The target was the delta subunit of ATP synthase from an Oscillospiraceae bacterium. Its binding site was a largely helical surface, where aliphatic and aromatic side chains lay among charged and polar ones.

Target sequence: MAMTDISREYGTALFMLACEENAKKEYGEALSLISEVFAGQPEYALMLASPSISLKDRLSAITEAFGGRVPENVLSYVQLMCEKGRINYFAESAEVYKELLDASERRYVANITSATELTAEEKEKLISKLSDRYGGSVVGEYTVDPALIGGVIVEINGKIMDGSVRSRLQGIKEVMSL

The starting design was a minibinder of 66 residues: PSSREERIAREREEAKRLGDEGKDDEAIRILRALIREAFENGYGALYFKLMTALPAVIFQKELRAR

In silico complex, binder last:
């Protein structure tokens, strides 16, 4: 199922904000409840999208329905989407958010072996790349093995990505024997 | 305001009270009926008020269901 660029942009932005505030689950629950309201009263969402109703009145209606019932940033998010004329993307944006939340709660342990001890910066970059690739939380367990000569071996989610100099040398030997 | 408009306003307050008492389905049923009646009679301002009241009751019902 293809998500629109607008829905992905909005859902991702809210998810990043929720992560910064350590409130991913709370925001997700609020979005789910709002989605149920729109499903239970589709004409309410149509009203919020209607240019024949003043923006002031439409934003006030959002406050009356959800104010004090959801986190302030979630309320502001719905109001921003209304203001930008994008309330009809709300449900899909909530689906994007839920996908990101579900992926982030998938926790992976990466067993990382390197020839020399990785710096904090190198660890952060590697974890960031792995998190992006697997769509979830990655925790690194680090081992130093000088026999690698250089590079790293990463074992994560049952798969091995061997970027060591030792492995590249092994691959050259195999090619030459053919 | 007409006697119909006054009755609709009273029934809106009754629906709100029922929602506060946790009788969410009954409150929603009443509000949907009032919305239809306000639309059919051309009561635009009342229709808008009813349309903005129903979402809060639906939210409350879904929250209780969790």
């Amino acid at each position: 199922m293809a998500m629109t660029d607008i829905s992905r942009e909005y859902g991702t932005a809210l998810f990043m904000l929720a992560c910064e505030e350590n409130a991913k689950k709370e925001y997700g629950e609020a979005l789910s409840l709002i989605s149920e309201v729109f499903a239970g009263q589709p004409e309410y969402a149509l009203m919020l999208a209607s240019p024949s109703i003043s923006l002031k009145d439409r934003l006030s209606a959002i406050t009356e329905a959800f104010g004090g019932r959801v986190p302030e940033n979630v309320l502001s998010y719905v109001q921003l989407m209304c203001e930008k004329g994008r309330i009809n993307y709300f449900a899909e944006s909530a689906e994007v958010y839920k996908e990101l939340l579900d992926a982030s709660e998938r926790r992976y342990v990466a067993n990382i072996t390197s020839a020399t001890e990785l710096t904090a910066e190198e660890k952060e970059k590697l974890i960031s790349k792995l998190s992006d690739r697997y769509g979830g939380s990655v925790v690194g367990e680090y081992t130093v093995d000088p026999a690698l000569i250089g590079g790293v071996i990463v074992e994560i989610n049952g798969k091995i990505m061997d970027g060591s100099v030792r492995s590249r040398l092994q691959g050259i030997k195999e090619v030459m024997s053919l | 305001p007409s006697s119909r408009e006054e009755r609709i306003a009273r029934e809106r307050e009754e629906a709100k009270r029922l929602g506060d008492e946790g009788k969410d389905d009954e409150a929603i049923r009443i509000l949907r009926a009032l919305i239809r009646e306000a639309f059919e009679n051309g009561y635009g301002a009342l229709y808008f008020k009813l349309m903005t009241a129903l979402p809060a009751v639906i939210f409350q019902k879904e929250l209780r269901a969790r």

The binder met the target mainly through its third helix. Binder F59 lay against target L33, V37, F66, R69 and V70, while binder P55, a turn earlier, touched target Q41, Y44 and A65. Binder F48 and M51 flanked target M47 at one end of the interface, and binder L63 and R66 reached target L33 at the other. Every substitution below was made in the binder. All structures and binding effects were estimated by computation and would need testing by experiment.

The first mutant, M51->V/L54->Y/E62->I, ranked far worse than the starting design. M51 had touched target E43 and M47 and made a backbone hydrogen bond to target Q41, while L54 had rested against that glutamine and E62 against target E36. The mutant could not be placed reliably. Two new β-branched residues may have strained the third helix, but their effect could not be separated from that of the bulky tyrosine.

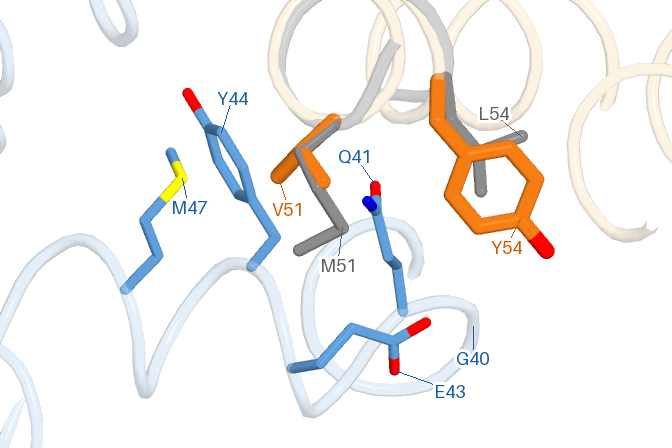
M51->V/L54->Y is laid onto the earlier design's pose, with old side chains gray, new ones orange, and target G40, Q41, E43, Y44 and M47 blue. The close-ups each come from a single predicted structure, whose polar contacts are dashed; the discussion ignores those that don't recur across predictions.

E62->Q/L63->Q/R66->N was predicted to be severely damaging. Glutamine at 62 removed a negative charge close to target E36, which in principle relieves repulsion. However, L63 and R66 had both covered target L33, and R66 had also hydrogen-bonded to target S32. No convincing complex emerged, possibly because polar amides made poor partners for the target's leucine.

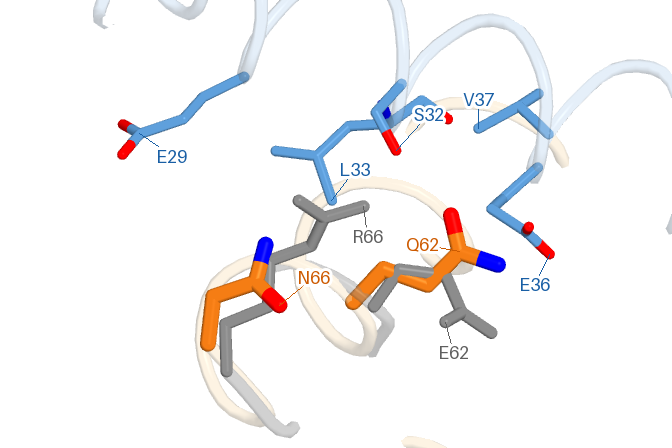
E62->Q/R66->N is shown beside target E29, S32, L33, E36 and V37.

Q60->M came out ahead in the prediction and was carried forward as the best design so far. The glutamine, on the third helix, had made no lasting contact with the target, and the methionine just grazed target R69. A flexible nonpolar chain can lie along the aliphatic part of an arginine, although so light a touch explained the gain only in part.

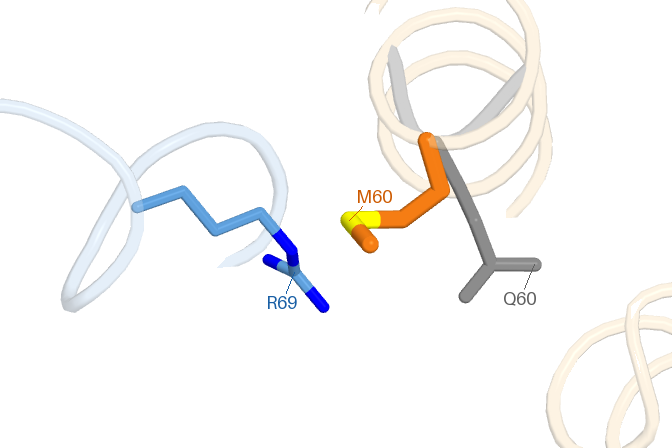
Q60->M appears with target R69.

The predicted effect of E62->L was negative. Leucine stayed against target E36 without the glutamate's like charge. Elsewhere, binder M51 gained contact with target Y44 and binder M60 settled against target R69, but binder P55 lost target A65. Removing the apparent repulsion was therefore not enough to improve this design, and the glutamate was kept.

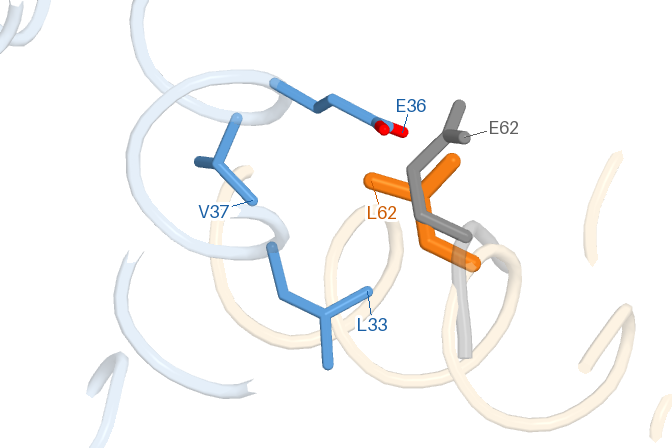
E62->L is drawn with target L33, E36 and V37.

R66->Q ranked far worse than the best design so far. The arginine, at the binder's C-terminus, had both hydrogen-bonded to target S32 and leaned on target L33, and without it the binding mode became uncertain. Glutamine can also form hydrogen bonds, so the loss suggested a need for arginine's reach or for its positive charge near acidic target residues such as E29 and E36.

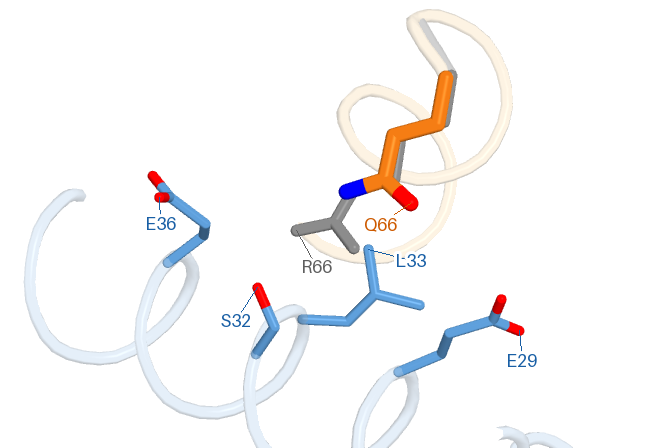
R66->Q is shown near target E29, S32, L33 and E36.

The mutant R32->V/F48->M/L63->I fell far behind in the prediction. R32, on the second helix, had hydrogen-bonded to the backbone of target G40, which a valine side chain cannot do. F48 had set an aromatic ring against target M47 and D57, and L63 had touched target L33. The replacements at 48 and 63 stayed hydrophobic but differed in shape. With no dependable model of the complex, the loss could not be traced to one substitution.

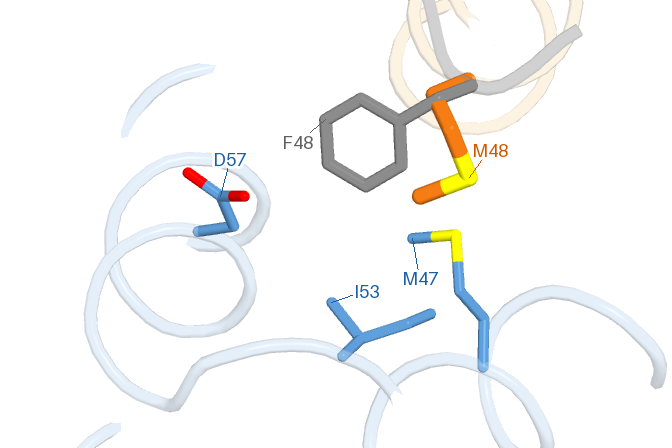
F48->M is laid onto the earlier design's pose beside target M47, I53 and D57.

For L54->S, the predicted effect was strongly negative. The leucine's only steady partner had been target Q41, yet the serine mutant had no well-defined position on the target. That modest contact hardly accounted for so large a change. Serine is small, polar and a poor helix former, so it may also have weakened the third helix or its seating within the binder.

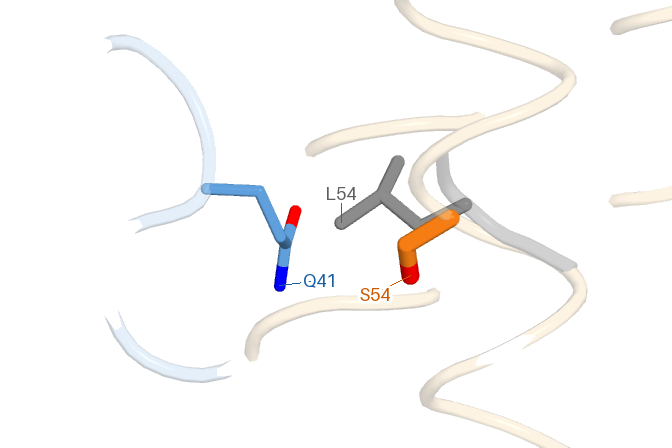
L54->S appears next to target Q41.

L54->F/I58->Y/F59->L ranked far worse. It put aromatic rings where L54 had met target Q41 and I58 had met target V37, and it took the ring of F59 out of the hydrophobic patch around target L33, V37 and F66. The complex was not modelled with confidence. Crowding at the first two positions and underfilling at the third were both plausible causes.

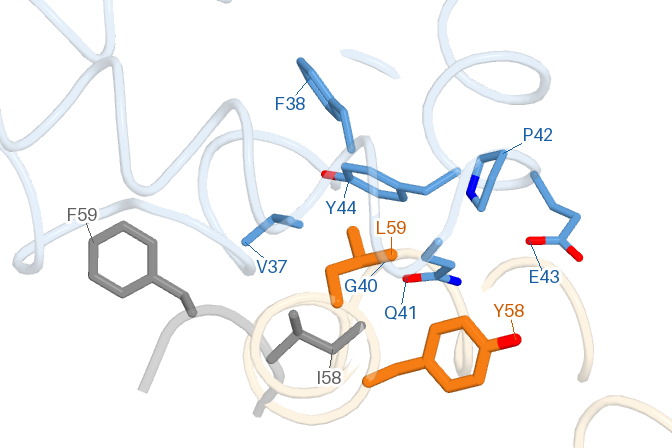
I58->Y/F59->L is laid onto the earlier design's pose, with target residues including V37, F38, G40, Q41 and Y44.

L54->V/F59->L/L63->W was predicted to be highly damaging. All three positions remained hydrophobic, but smaller side chains replaced those facing target Q41 and the patch around target F66, and a large indole replaced the leucine beside target L33. No reliable arrangement was found, which suggested that this face of the helix needed particular shapes as well as nonpolar character.

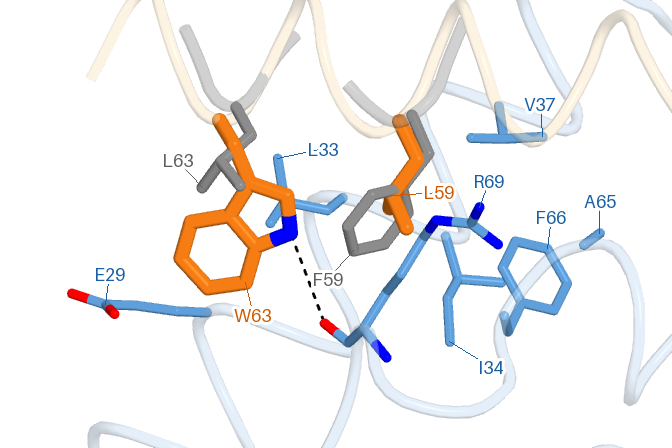
F59->L/L63->W is shown with target E29, L33, I34, V37, A65, F66 and R69.

With R12->K/L54->A/E62->R, the binder came out far behind in the prediction. R12, on the first helix, had only brushed target E64, and lysine preserved its charge. Arginine at 62 might have paired with target E36, but the model was too uncertain to show this. Alanine removed most of the side chain that had met target Q41, a possible cause given the serine result, though not one isolated here.

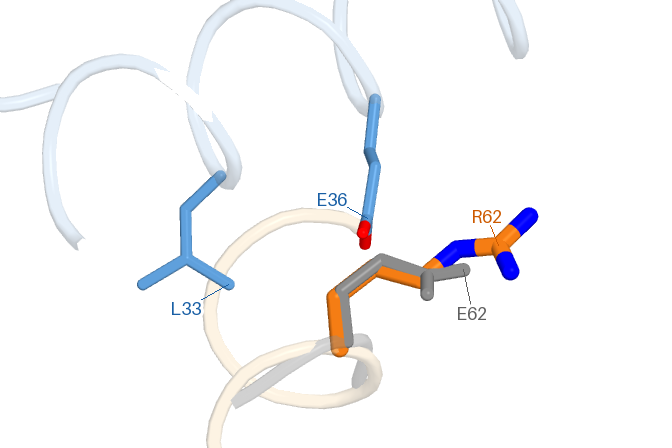
E62->R is drawn beside target L33 and E36.

L46->A was predicted to be tolerated, ranking about level with the best design so far, and was not adopted. Although position 46 belonged to the third helix, neither side chain there engaged the target steadily. Binder T52 gained a contact with target E64 to no evident benefit. This leucine's bulk appeared dispensable.

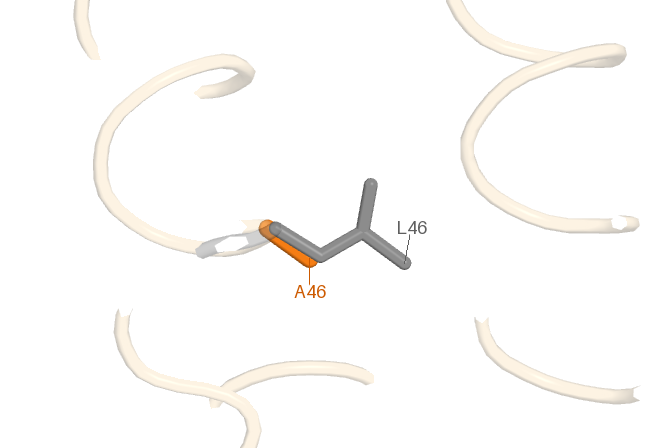
L46->A is shown with no target residue close enough to be drawn.

E5->Q left the ranking essentially unchanged and was not carried forward. The position lay on the first helix, and neither glutamate nor glutamine made a lasting contact with the target. Removing a charge away from the interface, while keeping the side chain's size, presumably disturbed little.

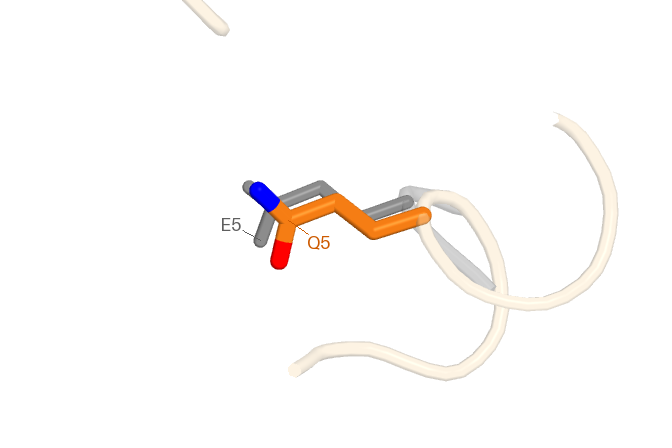
E5->Q appears with no target residue near enough to be included.

P55->Y ranked worse. Proline had touched target Q41, Y44 and A65, whereas tyrosine spread over target V37, F38, Q41 and Y44 and hydrogen-bonded to the Q41 backbone. Binder K16 gained a salt bridge with target E64, and binder Y47 reached target E43 and M47. In exchange, the hydrogen bonds from binder R32 and M51 to target G40 and Q41 disappeared, as did the contact of M51 with target E43. The large ring seemed to have shifted the binder at a cost that the new contacts did not repay.

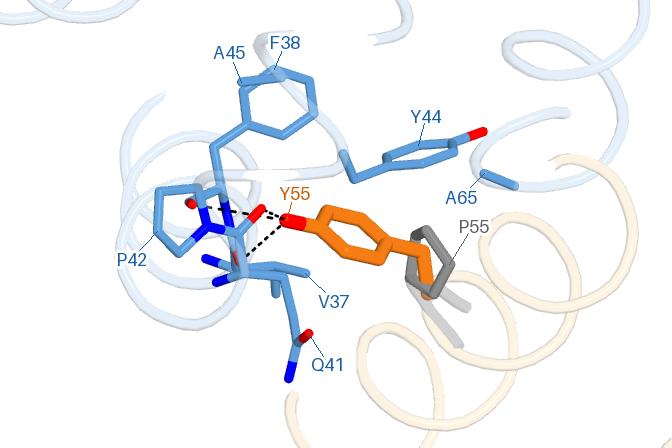
P55->Y is shown among target V37, F38, Q41, P42, Y44, A45 and A65.

The predicted effect of T52->Q/L54->F/L63->N was sharply negative. In the best design so far, T52 sat against target A61 and hydrogen-bonded to target E64, a close fit that a longer glutamine might not have matched. Phenylalanine added bulk near target Q41, and asparagine took a hydrophobic partner from target L33. The binder's placement became doubtful, and the three effects could not be told apart.

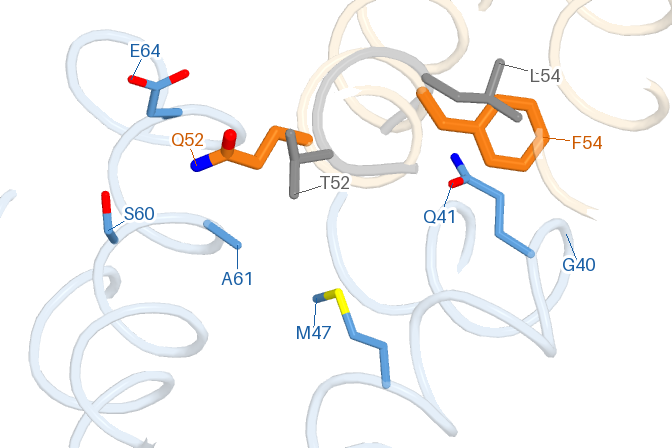
T52->Q/L54->F is drawn with target G40, Q41, M47, S60, A61 and E64.

F59->L, made alone, was predicted to be severely damaging. The phenyl ring had spanned target L33, V37, F66, R69 and V70, and the leucine mutant gave no credible complex. Leucine is smaller and lacks a flat aromatic face, so it probably could not cover the same patch. This substitution may have been sufficient to undo both earlier mutants that contained it.

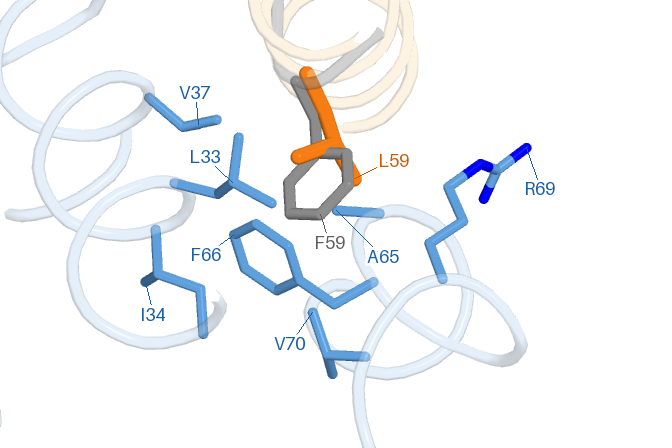
F59->L appears among target L33, I34, V37, A65, F66, R69 and V70.

R32->Y came out far behind in the prediction. Arginine had reached from the second helix to hydrogen-bond with the backbone of target G40, and the tyrosine mutant had no trustworthy orientation. Like the valine tried earlier in combination, tyrosine lacks a long, flexible chain with a charged tip. Whether the hydrogen bond, the charge or a role within the binder mattered most remained unclear.

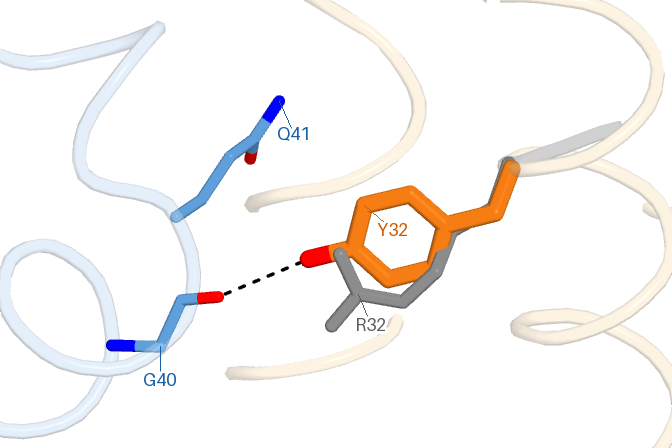
R32->Y is shown beside target G40 and Q41.

On its own, L54->A ranked far worse. As with serine, shortening the side chain next to target Q41 left the complex poorly defined. Alanine is nonpolar and favors helices, so polarity and helix propensity could not explain both results. Lost hydrophobic bulk was the likelier common cause, perhaps because the leucine also supported the binder's fold. Valine, phenylalanine and tyrosine had appeared here only in combinations, all far worse, so shape may have mattered too.

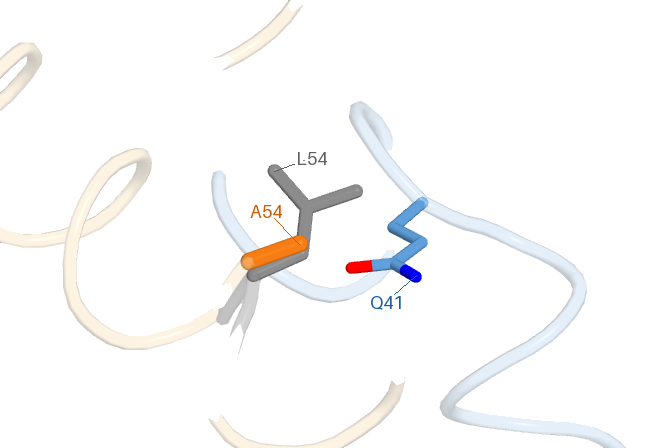
L54->A is drawn with target Q41.

R17->Q/P55->V/E62->L was predicted to be highly advantageous and became the best design so far. Valine kept proline's contacts with target Q41 and Y44 and exchanged target A65 for the larger hydrophobic V37 and F66. Leucine at 62 touched target L33 as well as E36, while position 17, on the first helix, had no steady target contact before or after. Binder K16 formed a salt bridge with target E64, and binder Y47 and F48 gained target M47 and Y44, respectively. The hydrogen bonds from binder R32 and M51 were lost, along with the contact between binder L54 and target Q41.

Valine may have fitted the hydrophobic surface without tyrosine's bulk, while restoring the backbone amide hydrogen that proline denies a helix. Because E62->L alone had ranked worse, the gain depended on at least one of the other substitutions, but neither was tested singly, and the credit belonged to the combination.

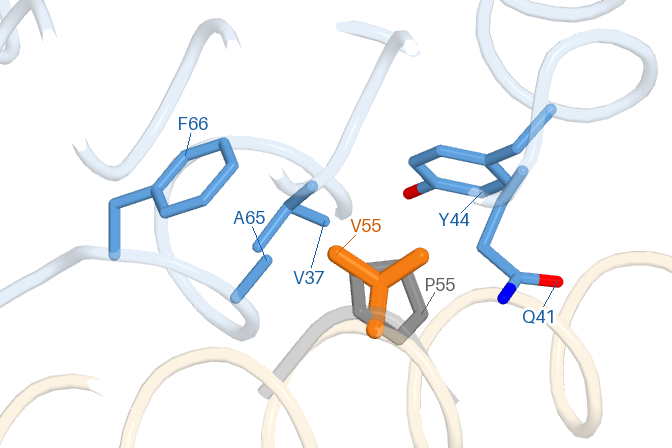
P55->V is shown with target V37, Q41, Y44, A65 and F66.

That mutant was the best design overall. It carried R17->Q/P55->V/Q60->M/E62->L, ranked far better than the start and had a confidently predicted interface.

Final sequence: PSSREERIAREREEAKQLGDEGKDDEAIRILRALIREAFENGYGALYFKLMTALVAVIFMKLLRAR

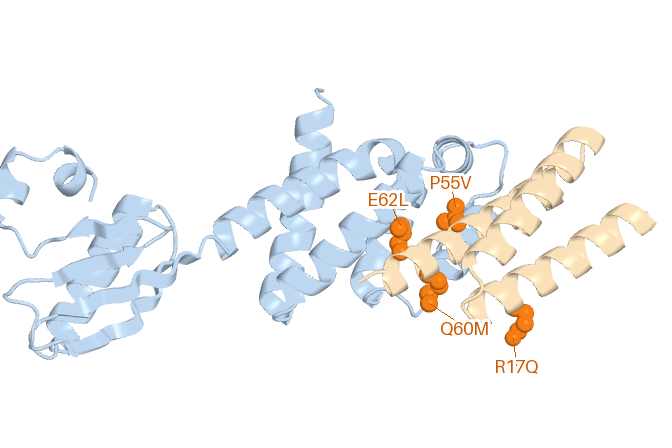
The whole final complex is shown with the target pale blue, the binder pale orange and the side chains that differ from the start as orange spheres.

Against this target, the predictions favored a helix with a closely fitted hydrophobic face. They called for phenylalanine at binder position 59, set against target L33, I34, V37, F66, R69 and V70. In the best combination, a compact valine at 55 met target V37, Y44 and F66, and leucines at 62 and 63 covered target L33. Binder Y47, F48 and M51 gathered around target M47, binder T52 hydrogen-bonded to target Y44, and methionine at 60 lay against target R69. At the edges, the favored design answered acidic residues with positive charge, forming salt bridges from binder R12 and K16 to target E64 and from binder R66 to target E29.

The predictions argued against reducing binder F59 to leucine, shortening binder L54, replacing binder R66 with glutamine, or putting tyrosine at binder position 32 or 55. Leucine at 62 was favored only in combination. Binder R32 and L54 made no steady target contact in the final model, yet their earlier sensitivity made keeping them the safer choice.